The starting design is a 71-residue minibinder that lays a short strand and its third helix against a DUF4242 domain-containing protein from a Hydrogenedentes bacterium. All structures and outcomes here are computed, and none is confirmed by experiment.

Target sequence: MEYRVTWTIDLDADSPEDAARRALEIHRNPESWATHFEVRNPQDRVQEVDLGYPVKTARAETVHVLVPMEDGIVRGVQTFRTAEAAAKAEKKWLRATNIRDEKEREQKSDWGTGIAVWECDLKG

Starting binder: DEVYTLSEEEVRALNAIAREMTAGMSLEEVEAERRRIEEELSEADDLRAATFTALILFYLEMRERRLRRRQ

Co-folded model of the target and the binder:
């Protein structure tokens, strides 16, 4: 089946040639978010297709998942973009629960009160 | 800095699931399941999957800790 595919972008440029050059650069950039296409079949029906990240090479993103537990029950789950933000939240939680050193942390864990942070590389 | 938080209803549902999953597990079963779930976390492809998996993983770790204390 033959399809007509159209890709359109609006951009500021110094000339028509400069505009075309910039559009081509964006189109060839594997990290571009300009991945929305109009696809027309021979029956003149149009479908919108968004390929998202090109060629399914998803942008890897590392996240940090913080899980606090109190009395054997998880009280929530927070996810952060940086290890520093997660560590700050973990320390805040430890202070709020009056856990001051590793020995107290082990003792609280024995009774189901603790906190953990996992690093996860999202595949996309 | 925070990109995702589970709702209160989601946390409650996952707590129930995680406790049911780990109930009755032996130490050997917990260790095997922890390794399996750690692999699932490394293969997570979105924020929701990562948070679900991490919650379950923490229940397994706490269960493992309790069982090892009995030895």
């Amino acid at each position: 089946m033959e399809y007509r595919v159209t890709w359109t972008i609006d951009l500021d440029a110094d000339s028509p040639e400069d505009a075309a050059r910039r559009a081509l650069e964006i189109h060839r950039n594997p990290e571009s978010w300009a991945t929305h296409f109009e696809v027309r079949n021979p029956q003149d029906r149009v479908q919108e297709v968004d390929l998202g990240y090109p060629v399914k090479t998803a942008r890897a993103e590392t996240v940090h998942v913080l899980v606090p537990m109190e009395d054997g029950i998880v009280r929530g789950v927070q996810t952060f973009r940086t290890a520093e933000a997660a560590a700050k939240a973990e320390k805040k939680w430890l202070r709020a629960t009056n856990i001051r050193d590793e020995k107290e942390r082990e003792q609280k864990s024995d009774w189901g009160t603790g906190i953990a942070v996992w690093e996860c590389d999202l595949k996309g | 800095d925070e990109v995702y938080t589970l709702s209160e209803e989601e946390v409650r549902a996952l707590n129930a699931i995680a406790r049911e999953m780990t109930a009755g597990m032996s130490l050997e079963e917990v260790e095997a399941e922890r390794r399996r779930i750690e692999e699932e976390l490394s293969e997570a492809d979105d924020l929701r999957a990562a948070t679900f998996t991490a919650l379950i993983l923490f229940y397994l770790e706490m269960r493992e800790r309790r069982l090892r204390r009995r030895q």

The binder's V3, Y4 and L6 form backbone hydrogen bonds with target T79 and V77, while N15 in helix 1 bonds to the backbone of target V74. Helix 3 crosses a largely hydrophobic surface of target strands and ends with arginines beside target D110.

## Round 1: A54->F

Under A54->F, predicted affinity for the target drops sharply. In helix 3, A54 rests against target V65; with phenylalanine, the binder cannot be placed reliably. The ring probably needs more room than this spot offers. The starting design stays.

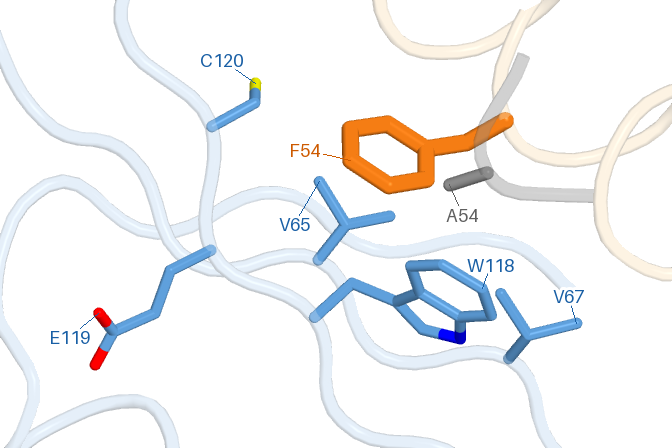
A54->F near target V65, W118 and C120, with the old side chain gray, the new one orange and target residues blue. Here and below, any dashes link polar atoms that lie close in one sampled model; the text goes by what most predictions agree on, which may be fewer bonds.

## Round 2: T51->F and E61->F

Swapped into the best design so far, T51->F and E61->F are predicted to impair binding severely. In helix 3, F51 extends from target V77 to T79, while position 61 loses its faint contact with target W118. Binder L55 also leaves target V77. Crowding at 51 is plausible, but the two effects cannot be separated, and both substitutions are dropped.

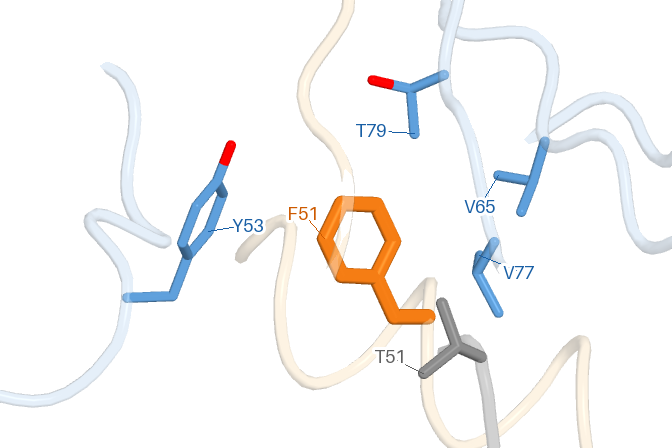
T51->F with target Y53, V65, V77 and T79.

## Round 3: L57->Y

L57->Y is expected to leave the binder holding the target far less tightly. Both side chains lie against target W118, but binder L41 loses target C120 and binder V3 loses its packing with target T79. The larger, more polar ring may disturb how helix 3 sits. Leucine stays.

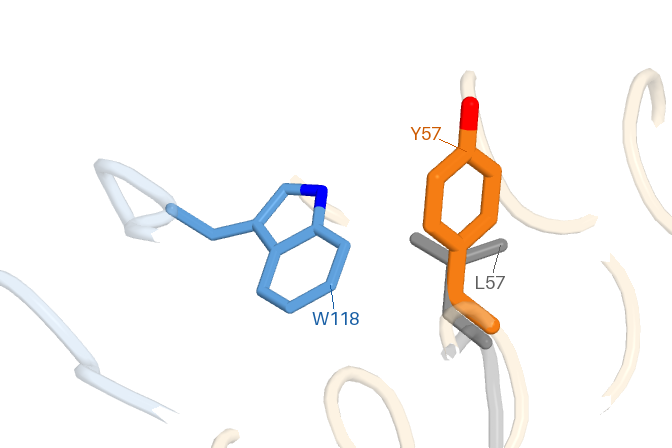
L57->Y beside target W118.

## Round 4: A44->Q

If A44->Q is tested, it should come out about level with the best design so far. This loop alanine only grazes the target, whereas glutamine meets target C120 and forms a backbone hydrogen bond with target K123. The added contacts bring no clear predicted gain, and A44 remains.

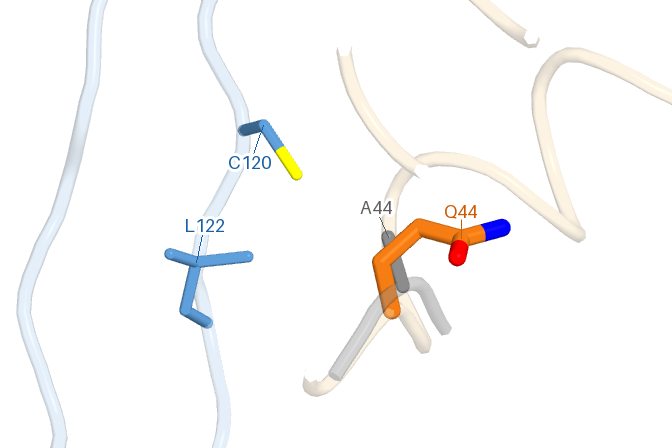
A44->Q with target C120 and L122.

## Round 5: N15->K and Y59->F

With N15->K and Y59->F, predicted binding falls below that of the best design so far. Lysine gives up asparagine's hydrogen bond to the backbone of target V74. Phenylalanine still touches that valine but lacks the hydroxyl that bonds to the backbone of target G72 and V74. Either loss could account for the decline, and neither substitution is kept.

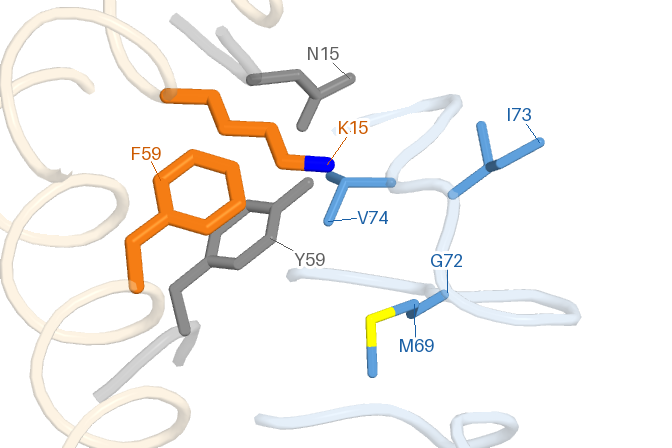
Y59->F and N15->K with target M69, G72, I73 and V74.

## Round 6: M62->Y

Under M62->Y, predicted affinity goes up. Late in helix 3, methionine contacts target M69, S109 and G112; tyrosine trades S109 for target G72. Binder R66 gains target W111, although binder Y59 loses its bond to target G72 and its packing with target V74. The broad ring may cover these glycine-containing loops better than a flexible chain. Y62 is carried forward.

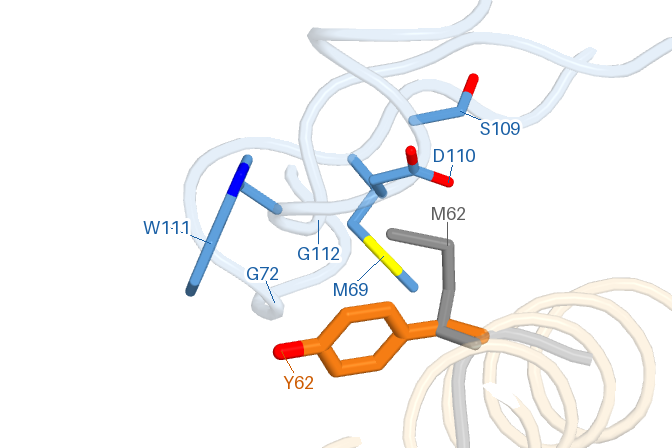
M62->Y among target M69, G72, S109, W111 and G112.

## Round 7: V3->W and A54->M

Introduced together, V3->W and A54->M greatly weaken modelled binding. On the binder's strand, W3 keeps the backbone bond to target T79 and reaches target T57, E61 and V63. M54 adds target C120 to V65 and W118. Despite the wider contact, the pair is discarded. Excess bulk at 54 would agree with round 1, though tryptophan may contribute.

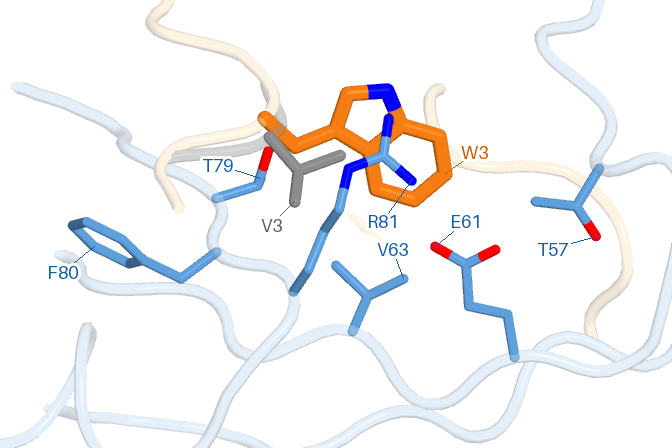
V3->W with target T57, E61, V63, T79 and R81.

## Round 8: E39->Q

E39->Q is predicted to leave the binder attached about as tightly as before. Neither side chain at this helix 2 position makes lasting contact with the target, which probably explains why removing the charge matters little. E39 stays.

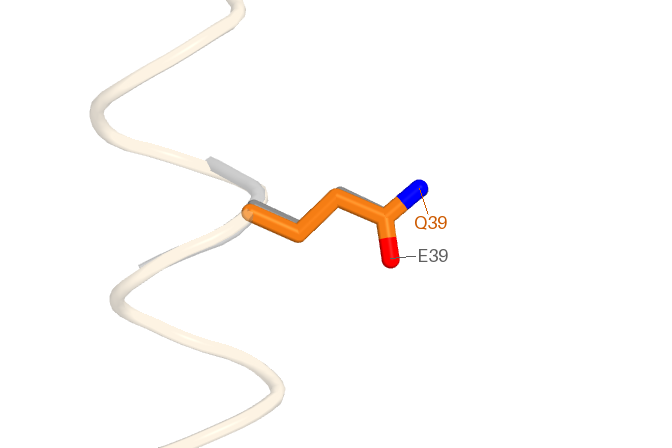
E39->Q, with no target residue near enough to draw.

## Round 9: E10->F and D46->V

If tested, E10->F with D46->V should finish far behind the best design so far. Position 10 in helix 1 stays clear of the target. Loop residue 46 exchanges a glancing contact with target L122 for packing against target Y53, while binder Y4 and T5 lose hydrogen bonds to the target strand. Poorer strand pairing may contribute, but the cause is unclear. Both are dropped.

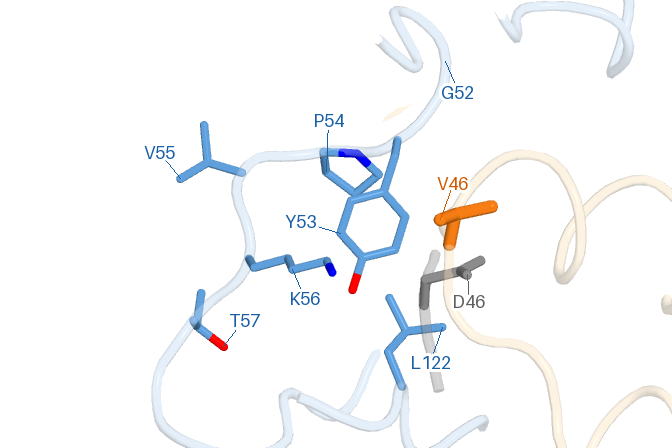
D46->V near target Y53, P54 and L122.

## Round 10: V3->S and L6->I

With V3->S and L6->I, the binder likely ranks alongside the best design so far. The backbone bonds from these positions to target T79 and V77 disappear, but S3 bonds to target Q78, and binder E2 to target S32 and W33. The new polar contacts may offset the losses. Neither substitution is adopted.

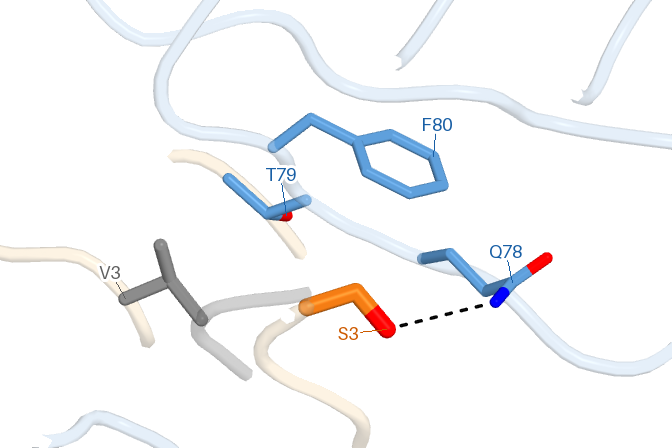
V3->S with target Q78, T79 and F80.

## Round 11: R48->E and F58->Y

Under R48->E and F58->Y, computed affinity holds steady. Position 48 in helix 3 has no stable target partner with either charge. Y58 keeps phenylalanine's contacts, spanning target V67, M69, G114 to A116 and W118, and adds hydrogen bonds to the backbone of target G114 and I115. These may only repay the cost of taking the hydroxyl out of water. The pair is not kept.

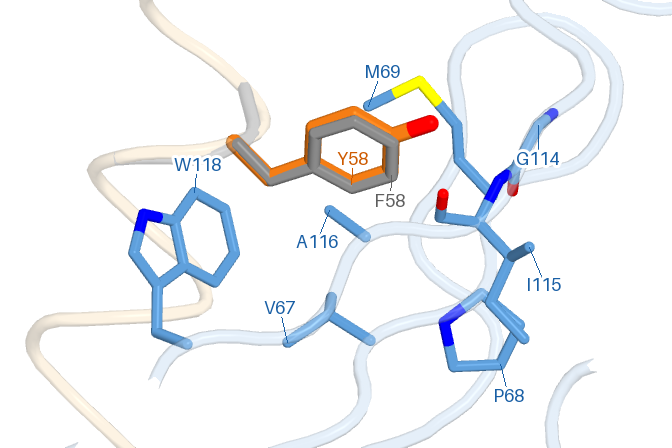
F58->Y among target V67, M69, G114, I115 and W118.

## Round 12: L47->S

Placed in the best design so far, L47->S does little to predicted binding. Early in helix 3, leucine sits against target V63, T79 and L122, which serine hardly reaches. New backbone bonds from binder A44 and D45 to target K123 and G124 may compensate. L47 remains.

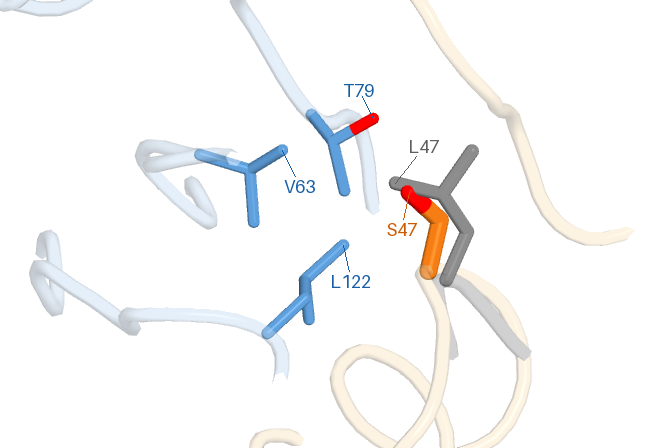
L47->S with target V63, T79 and L122.

## Round 13: A50->S and R69->N

A50->S and R69->N are expected to loosen binding considerably. In helix 3, S50 makes firmer contact with target C120, bringing a hydroxyl to a hydrophobic patch. Near the binder's end, N69 loses arginine's salt bridge with target D110. Either could be costly, and both are discarded.

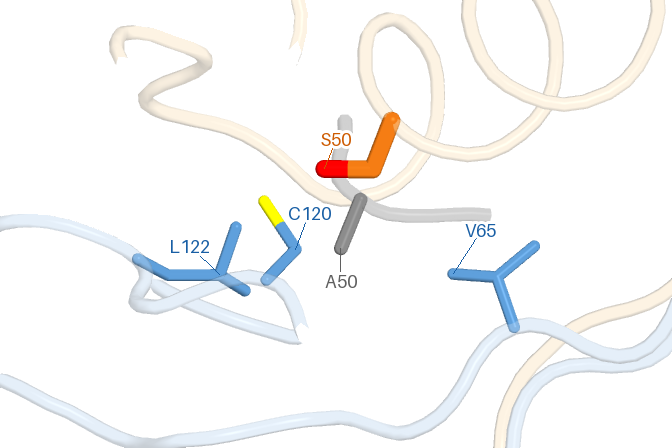
A50->S with target V65, C120 and L122.

## Round 14: F58->M

If F58->M is tested, it should roughly match the best design so far. Methionine keeps target V67, M69, G114 and I115, loses A116 and W118, and gains V74. Binder Y59 also re-engages target V74. A flexible hydrophobic chain seems able to replace the ring, but F58 stays.

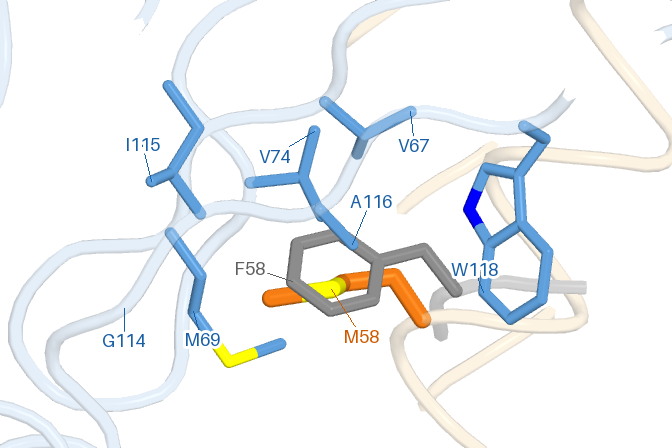
F58->M among target V67, M69, V74, I115 and W118.

## Round 15: E2->P and T51->A

With E2->P and T51->A, the binder likely ranks above the best design so far. Proline still lies against target Q78 and F80, without glutamate's hydrogen bond to Q78, and alanine still touches target V77. No added contact explains the gain. Proline may stiffen the approach to the strand, or alanine may ease the fit of helix 3, but neither is isolated. Both are carried forward.

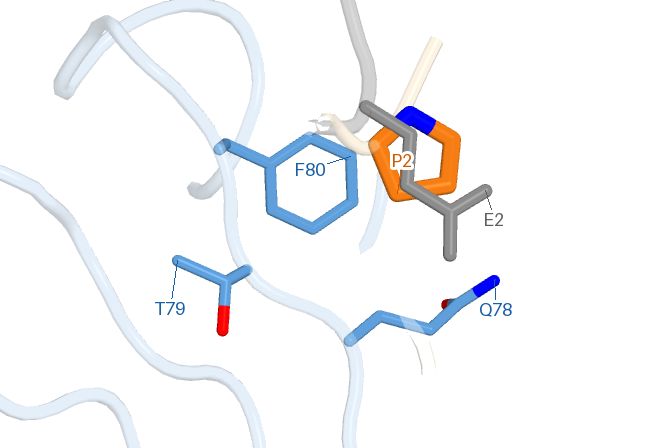
E2->P with target Q78, T79 and F80.

## Round 16: D45->R and Y59->H

Under D45->R and Y59->H, predicted affinity is essentially unchanged. Loop residue D45 only brushes target L122 and K123, while arginine bonds to the backbone of target G124. Y59 now makes only marginal contact with target M69 and G72, so histidine, which settles against M69, may have little to replace. Neither is kept.

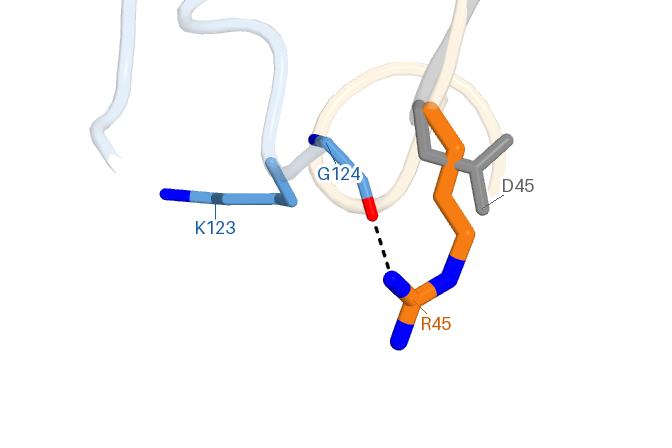
D45->R beside target K123 and G124.

## Round 17: R19->I

Swapped into the best design so far, R19->I does not appreciably alter modelled binding. Neither residue at this helix 1 position engages the target consistently, so the added hydrophobic surface presumably finds no partner there. R19 stays.

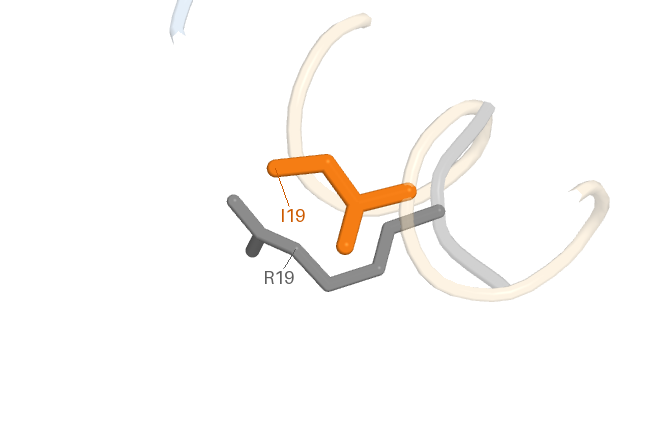
R19->I, with no target residue within drawing range.

## Round 18: A51->I

A51->I is predicted to leave the binder gripping the target less tightly. Isoleucine reaches target W33 and T79 as well as V77, but the binder shifts, with L55 losing target V77 and P2 losing target Q78. The branched side chain probably pushes helix 3 out of position. A51 is retained.

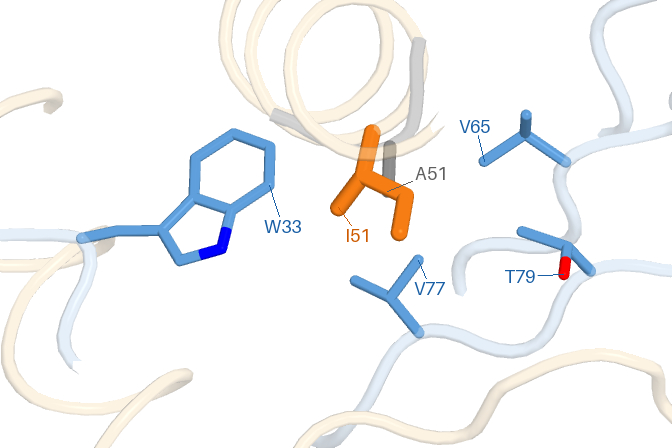
A51->I with target W33, V65, V77 and T79.

## Round 19: D45->R and F58->M

If tested together, D45->R and F58->M should come out even with the best design so far. Like aspartate, R45 only skims the target's C-terminal end. M58 preserves most of the ring's contacts, trading target G114 and A116 for V74, which fits the tolerance seen in round 14. Neither is adopted.

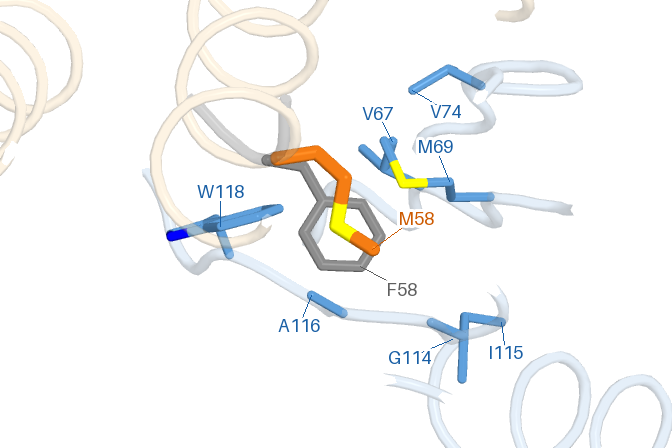
F58->M with target V67, M69, V74, I115 and W118.

## The resulting design

The best design overall carries E2->P, T51->A and M62->Y. It is predicted to bind far better than the starting design, through a confidently modelled interface.

Final binder: DPVYTLSEEEVRALNAIAREMTAGMSLEEVEAERRRIEEELSEADDLRAAAFTALILFYLEYRERRLRRRQ

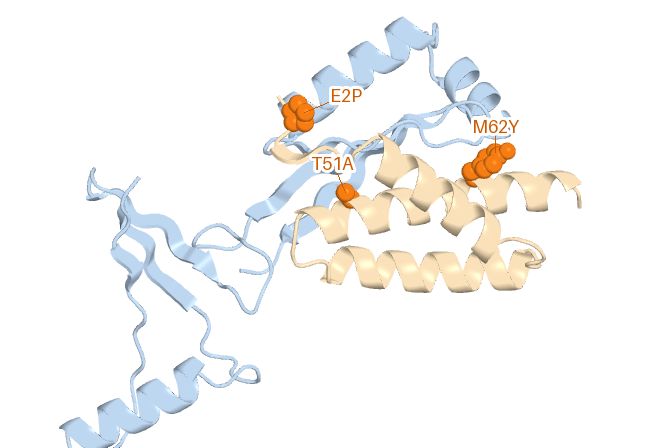
The whole final complex, with the target pale blue, the binder pale orange and the side chains from E2->P, T51->A and M62->Y as orange spheres.

## What the target wants

The predictions favor a short binder strand paired with target V77 and T79, next to a helix that fits closely over the hydrophobic strands. Small side chains suit binder positions 51 and 54, facing target V77 and V65. Alanine at 51 improves the design in company with proline at 2, and every variant that enlarges 51 or 54 fares worse, even when it adds contacts.

Further along the binder's helix, leucine is preferred to tyrosine at 57, against target W118. Position 58 suits a large, mostly hydrophobic residue, with phenylalanine, methionine and apparently tyrosine all serving. Tyrosine at 62, over target M69, G72 and G112, is the only substitution predicted to help on its own.

Around this core, the predictions favor keeping binder N15 by the backbone of target V74, arginines by target D110, alanine at 50 and aspartate at 46, although that evidence comes from paired substitutions. Changes at binder 19, 39, 44, 45 and 47 make little difference. The main thing to avoid is added bulk at binder 51, 54 and 57.